Designing a nanobody against a ChsH2 OB-fold protein

The starting design is a nanobody of 114 residues, modelled lying against the strands and neighbouring loops of its target, a ChsH2 C-terminal OB-fold domain-containing protein from Hyphomicrobiales. The target sequence may represent just one domain. All structures and effects described here are computed, and none has been measured.

Target: MTDKPPFTATELTRPFWDATLERRFLLQYDPAADRYQFYPRPISLFTPRTDLEWREASGAGTLVAVSLCHTPGPGFGPETPYILSIVRLREGPRVFARVTGAAYEDLRVGQEMRLVWGEERGEGREYLFAPAGANP

Starting nanobody: QVQLQESGGGLVQAGGSLRLSCAASGSIYDDDFMGWYRQAPGKQREFVAISADGRALYAGSVKGRFTISRDNAKNTVYLQMNSLEPEDTAVYYCNVLTQYDDYWGQGTQVTVSA

Here is the predicted structure of the unmutated complex.
Amino acid sequence: MTDKPPFTATELTRPFWDATLERRFLLQYDPAADRYQFYPRPISLFTPRTDLEWREASGAGTLVAVSLCHTPGPGFGPETPYILSIVRLREGPRVFARVTGAAYEDLRVGQEMRLVWGEERGEGREYLFAPAGANP
Amino acid sequence: QVQLQESGGGLVQAGGSLRLSCAASGSIYDDDFMGWYRQAPGKQREFVAISADGRALYAGSVKGRFTISRDNAKNTVYLQMNSLEPEDTAVYYCNVLTQYDDYWGQGTQVTVSA
């Protein structure tokens, strides 16, 4: 039995978490500003709009920061050390997620990353990143 | 619009310590990222440490020697640099990553002499 916390959707975040179960990463989009935002909020960060659209991210991004984590969160003890990252999506938003598909020593800030999918837990599926251009 | 003011750089002997500070003006949320990058002459800019939402990430080369901390009430990020080595010599840049934009300081020189 895994000790990892389940993903839990609220009314606000349900479209996002439901989409992860279909391996789709949704962003909120403000058409008046032509801008994306993440994590879901009830209002645009750019205009006074509350009627944001849901649009699927390309899955492409750029590595902004990366660290090897030796202090696990709940349920991650067997996977320690693991790689944590911040990736800036092509659409603009930054996302905090684990990295797979490369050794920590081979990762470079500024390199191209692509979205990949992990295990389903609770009401959602874990999203991760891997180096772009490598086979899945 | 965010403006960044860095301080604390300088010359120090190997084994010494420095504390860098960076105060941000403008609208910063607790889940925006504040951190530090560095660039040595002839090298690409490299990640040092970044903090958001009570969490911190460190480059492997500085982990255990450098500590990032953040005072959200003052919109200020600090980098405590201990056990400095000549290889830490670089221009250190404060960085703020919002949902919209990347902001960079002008940099502060850190020089570690043998």

Residues are numbered sequentially along each chain, without an antibody numbering scheme. The binder's Phe33, Ile50, Arg55, Leu57 and Leu97 cover a largely hydrophobic patch that includes the target's Val64, Leu84, Ile86 and Phe96. Its framework joins in, with Tyr37 and Phe47 against the target strand running from Val64 to Val66. In CDR3, Gln99 and Tyr100 reach the target's Leu45 and Phe46, while the binder's Asp31 and Asp102 pair with target arginines.

Each candidate carries one swap and is compared with the parent, meaning the best design so far.

1. What does Asp31Tyr do in CDR1? The binder's Asp31 forms a salt bridge with Arg41, in a target loop. Predicted binding is reduced, and the starting design stays the parent. The calculation finds no reliable pose for this candidate, so the tyrosine's contacts are unknown. A large neutral ring probably cannot replace a carboxylate as the partner of a positively charged arginine.

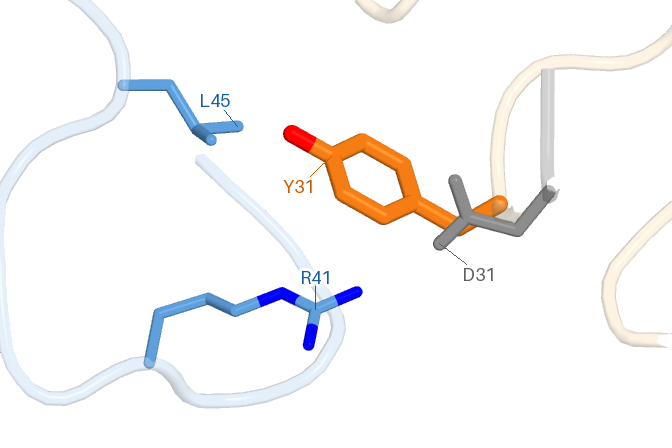
Asp31Tyr near the target's Arg41 and Leu45, with the old side chain in gray, the new one in orange and target residues in blue. Dashes in these pictures mark polar contacts in a single prediction; some don't hold up in repeat predictions, and the text doesn't count them.

2. How does Asp31Asn fare? It gives the binder residue facing the target's Arg41 an amide of nearly the same size. The calculation disfavors it and again cannot place the nanobody with confidence. Asparagine keeps the shape of aspartate but lacks its charge, which suggests that charge is what matters here.

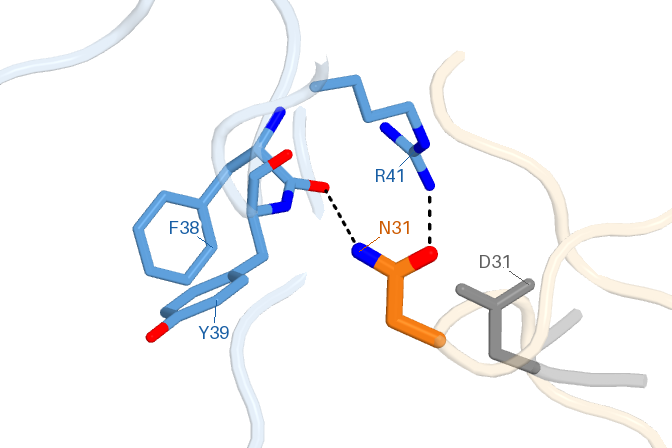
Asp31Asn with the target's Phe38, Tyr39 and Arg41.

3. What happens with Leu57Ile in CDR2? The binder's Leu57 rests on the target's Ser67, Leu84 and Phe96. Computed binding goes down, and the swap is dropped. No dependable pose emerges. Isoleucine is as large and as hydrophobic as leucine but branches closer to the backbone, so this patch may be sensitive to shape.

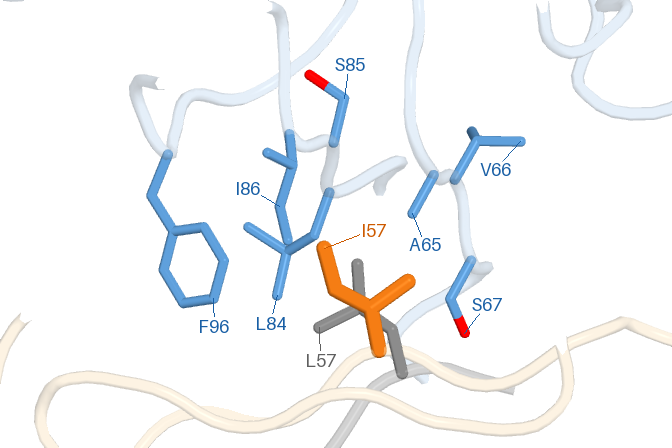
Leu57Ile beside the target's Ala65, Val66, Ser67, Leu84, Ser85, Ile86 and Phe96.

4. What is the effect of Leu97Val in CDR3? The binder's Leu97 lies against the target's Val64 and Arg94. This candidate is a poorer predicted binder and is set aside. Its placement is uncertain, but valine is shorter by a carbon and may be unable to reach both target residues.

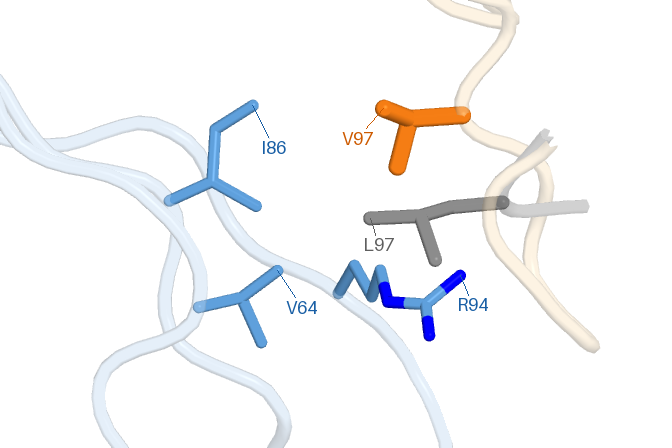
Leu97Val with the target's Val64, Ile86 and Arg94.

5. How does Leu57Thr compare with the parent? It puts a small side chain bearing a hydroxyl where the binder's leucine meets the target's Ser67, Leu84 and Phe96. The swap is predicted to weaken binding and is not kept. The model settles on no trustworthy arrangement. Threonine shares the early branch of isoleucine and offers less nonpolar surface, so it probably fits the patch less well than leucine.

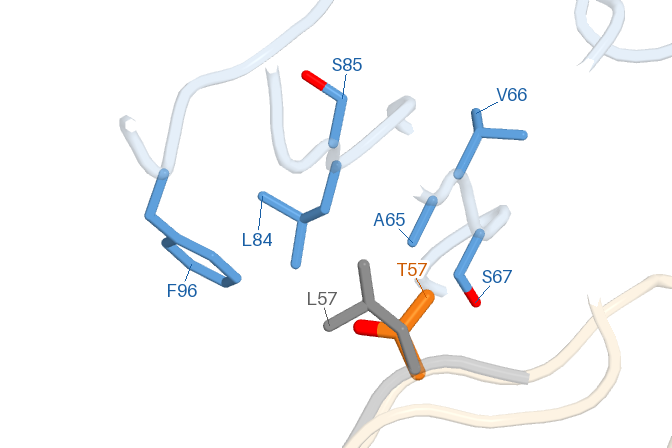
Leu57Thr laid onto the parent's pose, with the target's Ala65, Val66, Ser67, Leu84, Ser85 and Phe96.

6. What follows from Asp102Glu in CDR3? The binder's Asp102 makes a salt bridge with Arg88 on a target strand. Predicted binding is reduced, so aspartate stays. There is no firm pose to inspect. Since glutamate keeps the negative charge, its extra length and flexibility may spoil the geometry of the pair.

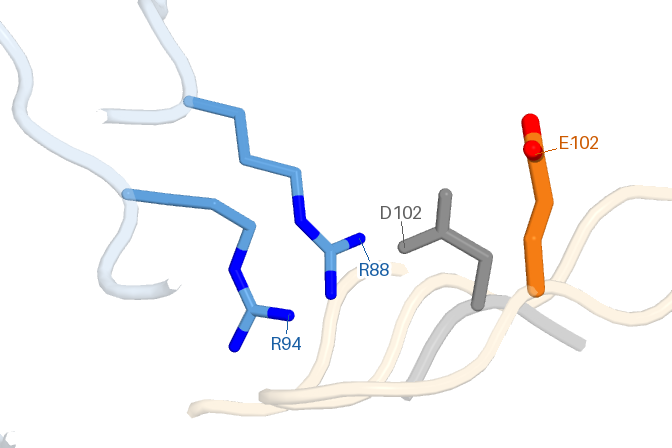
Asp102Glu near the target's Arg88 and Arg94.

7. What does Leu57Gln do? Glutamine replaces the binder leucine that sits on the target's Ser67, Leu84 and Phe96. It is disfavored by the calculation, and the starting design remains the parent. The docking is too uncertain to give contacts. A polar amide in place of leucine's forked hydrocarbon tip plausibly matches this surface in neither shape nor chemistry.

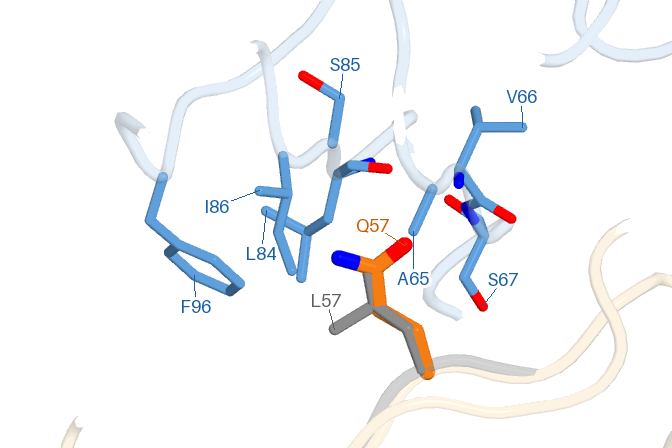
Leu57Gln overlaid on the parent's pose, among the target's Ala65, Val66, Ser67, Leu84, Ser85, Ile86 and Phe96.

8. How does Tyr29Leu in CDR1 turn out? The binder's Tyr29 has no consistent contact with the target. Predicted binding is greatly improved, and this candidate becomes the parent. Leu29 packs against Leu45 in a target loop. CDR3 gains contacts too: Gln99 lies against the target's Gln37 and hydrogen bonds to its Arg94, while Tyr100 hydrogen bonds to its Arg35. The compact leucine may both suit the nonpolar Leu45 and let the binder's loops settle more closely onto the target.

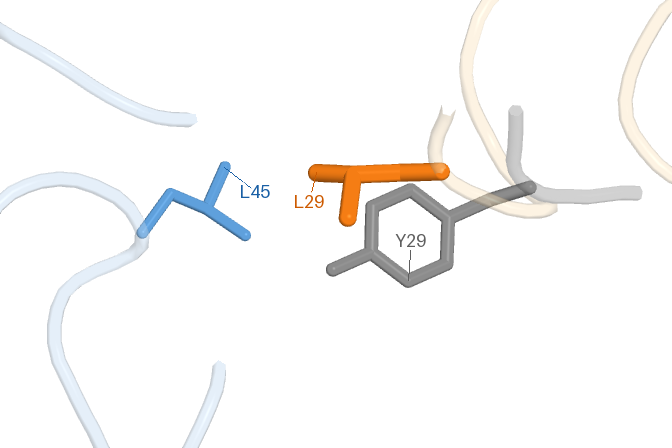
Tyr29Leu next to the target's Leu45.

9. What does Asp31Asn do in the new parent? Here the binder's Asp31 has its salt bridge to the target's Arg41 and a backbone hydrogen bond to Arg94. Computed binding goes down sharply, and aspartate is retained. The candidate has no convincing pose. Asparagine could in principle keep a backbone bond, so the missing charge is again the likely cause.

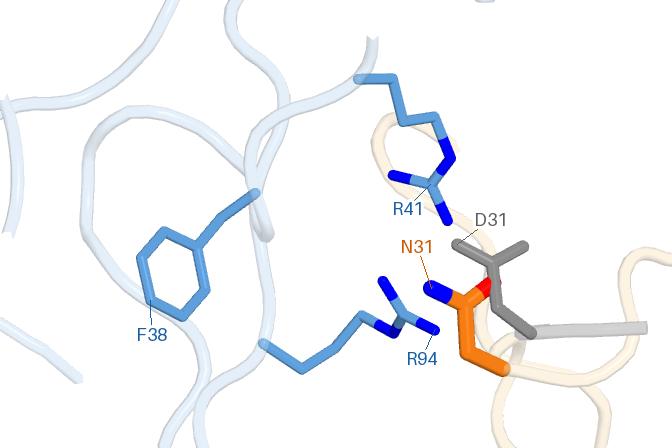
Asp31Asn placed on the parent's pose, with the target's Phe38, Arg41 and Arg94.

10. What comes of Thr98Asp in CDR3? The binder's Thr98 uses its backbone to hydrogen bond with the target's Arg88. Predicted binding is essentially unchanged, and the parent keeps its threonine. Asp98 makes the same bond and adds no salt bridge. A contact made through the main chain probably depends little on which of these side chains is attached.

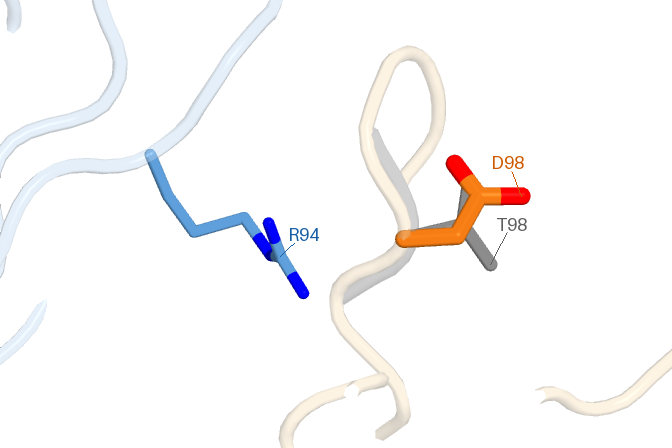
Thr98Asp near the target's Arg94.

11. How does Ile50Trp fare in CDR2? The binder's Ile50 sits against Ile86 on a target strand. The result is a much poorer predicted binder, which is discarded. The calculation cannot dock it reliably. Tryptophan is also hydrophobic, but its rigid double ring is probably too bulky for the space that isoleucine fills.

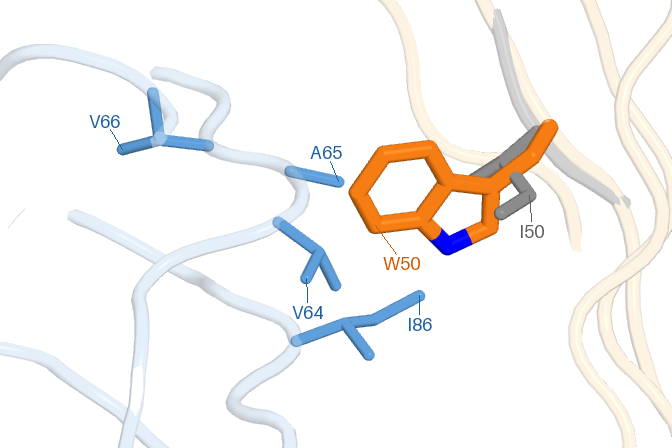
Ile50Trp set onto the parent's pose, with the target's Val64, Ala65, Val66 and Ile86.

12. What does Leu57Ile do alongside Leu29? In this parent, the binder's Leu57 touches the target's Ser67, Leu84, Ser85, Ile86 and Phe96. The swap is predicted to weaken binding, so leucine stays. Ile57 holds on to Ser67, Leu84 and Phe96 but loses Ser85 and Ile86. In CDR3, Gln99 gains a backbone hydrogen bond to the target's Arg88, and Tyr100 meets the target's Gly92 while losing its hydrogen bond to Arg35. The reduced coverage at position 57 supports the idea that leucine's shape fits best.

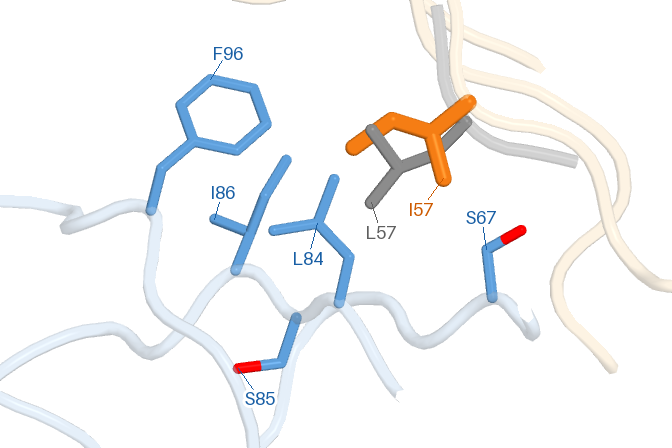
Leu57Ile with the target's Ser67, Leu84, Ser85, Ile86 and Phe96.

13. What is the effect of Ala59Thr in CDR2? The binder's Ala59 only grazes the target's Val66 and the helix residue Tyr104. Computed binding stays about level, and the swap is not carried forward. Thr59 brushes the same residues just as lightly. This position seems to have room for a slightly larger side chain without gaining from it.

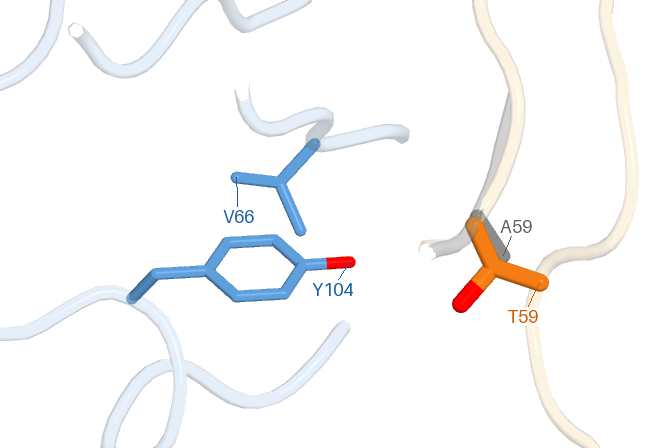
Ala59Thr beside the target's Val66 and Tyr104.

14. What happens with Asp32Ser in CDR1? The binder's Asp32 makes only glancing contact with the target's Arg94. The calculation strongly disfavors the swap, and the parent stands. Ser32 has no lasting contact with the target. The binder's Gln99 and Tyr100 lose their hydrogen bonds to the target's Arg94 and Arg35, respectively, although Tyr100 now rests on Phe46. The faint direct contact does not explain so large an effect. Aspartate may help by placing negative charge near Arg94 or by holding the binder's loops in shape.

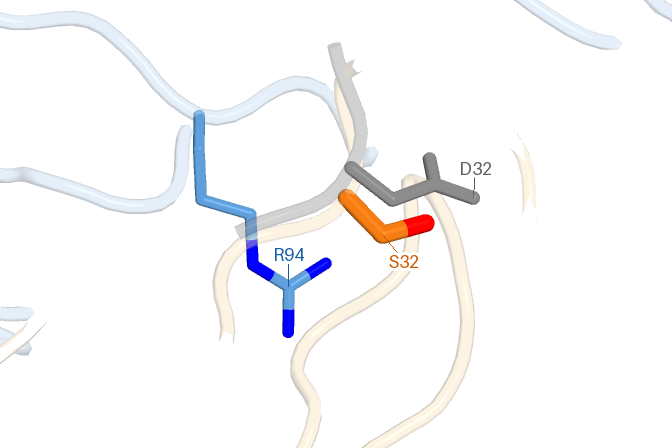
Asp32Ser near the target's Arg94.

15. How does Tyr100Gln in CDR3 compare? The binder's Tyr100 lies along the target's Arg35 and hydrogen bonds to it. This candidate is a better predicted binder and takes over as the parent. Gln100 lacks that hydrogen bond but packs against both Arg35 and the loop residue Phe46, while the binder's Gln99 gains a backbone hydrogen bond to the target's Arg88. The slimmer, more flexible side chain may seat CDR3 better, and the bond to Arg35 appears dispensable.

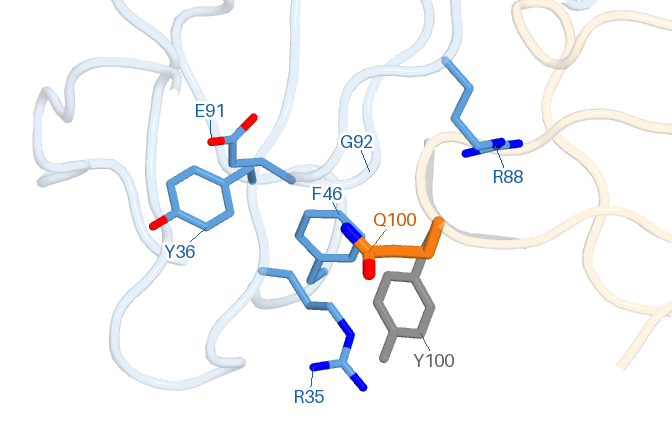
Tyr100Gln among the target's Arg35, Tyr36, Phe46, Arg88, Glu91 and Gly92.

16. What does Leu57Phe do? The binder's Leu57 now contacts the target's Ser67, Leu84, Ile86 and Phe96. Predicted binding is reduced, and the swap is rejected. Phe57 keeps Leu84 and Phe96 but loses Ser67 and Ile86, and the binder's Arg55 comes away from Phe96. The flat ring covers less of the patch despite its size, again pointing to a preference for leucine's shape.

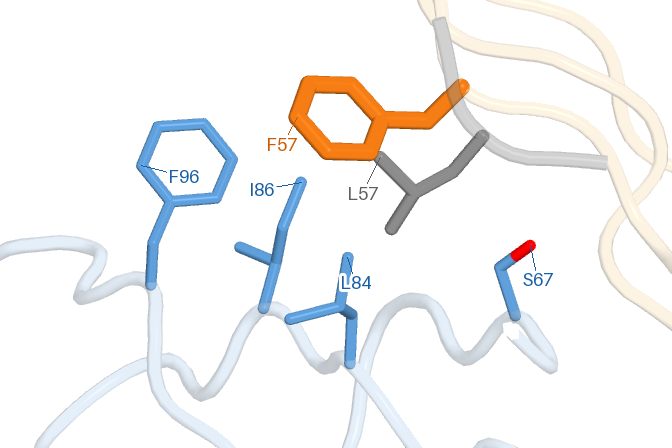
Leu57Phe with the target's Ser67, Leu84, Ile86 and Phe96.

The best design overall is Tyr29Leu/Tyr100Gln. It has a confidently modelled interface and is a far better predicted binder than the starting design.

Final nanobody: QVQLQESGGGLVQAGGSLRLSCAASGSILDDDFMGWYRQAPGKQREFVAISADGRALYAGSVKGRFTISRDNAKNTVYLQMNSLEPEDTAVYYCNVLTQQDDYWGQGTQVTVSA

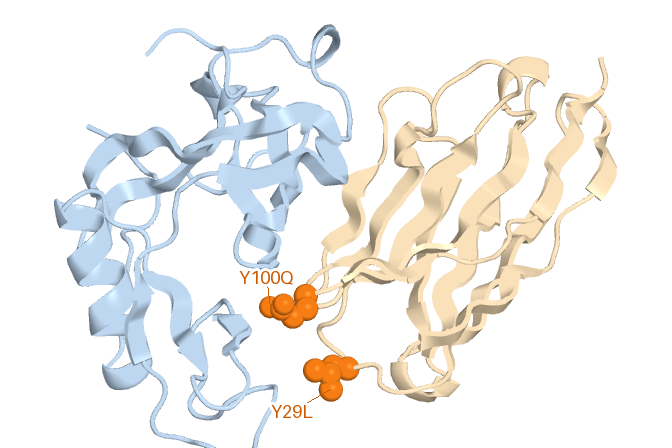
The whole final complex, with the target in pale blue, the binder in pale orange and the side chains that differ from the start as orange spheres.

On the target's hydrophobic strands, the predictions favor closely fitted aliphatic side chains: Leu57 over the target's Leu84, Ile86 and Phe96, Ile50 against its Ile86, and Leu97 between its Val64 and Arg94. The binder's Phe33, Tyr37 and Phe47 also carry this part of the interface, though no swap tests them. Near the target's arginines, the predictions favor aspartate at binder positions 31, 32 and 102, close to Arg41, Arg94 and Arg88 in turn.

They also favor leucine over tyrosine at binder position 29, possibly for an indirect reason, since its contact with the target's Leu45 is not among those of the final model. At position 100 they favor glutamine, resting on the target's Arg35 and Phe46, next to a Gln99 that both packs and hydrogen bonds. Positions 59 and 98 tolerate the swaps tried. For predicted binding, the changes to avoid are removing the charge at 31 or 32, lengthening the acid at 102, adding a bulky ring at 50, shortening the side chain at 97, and altering the shape or polarity of the leucine at 57.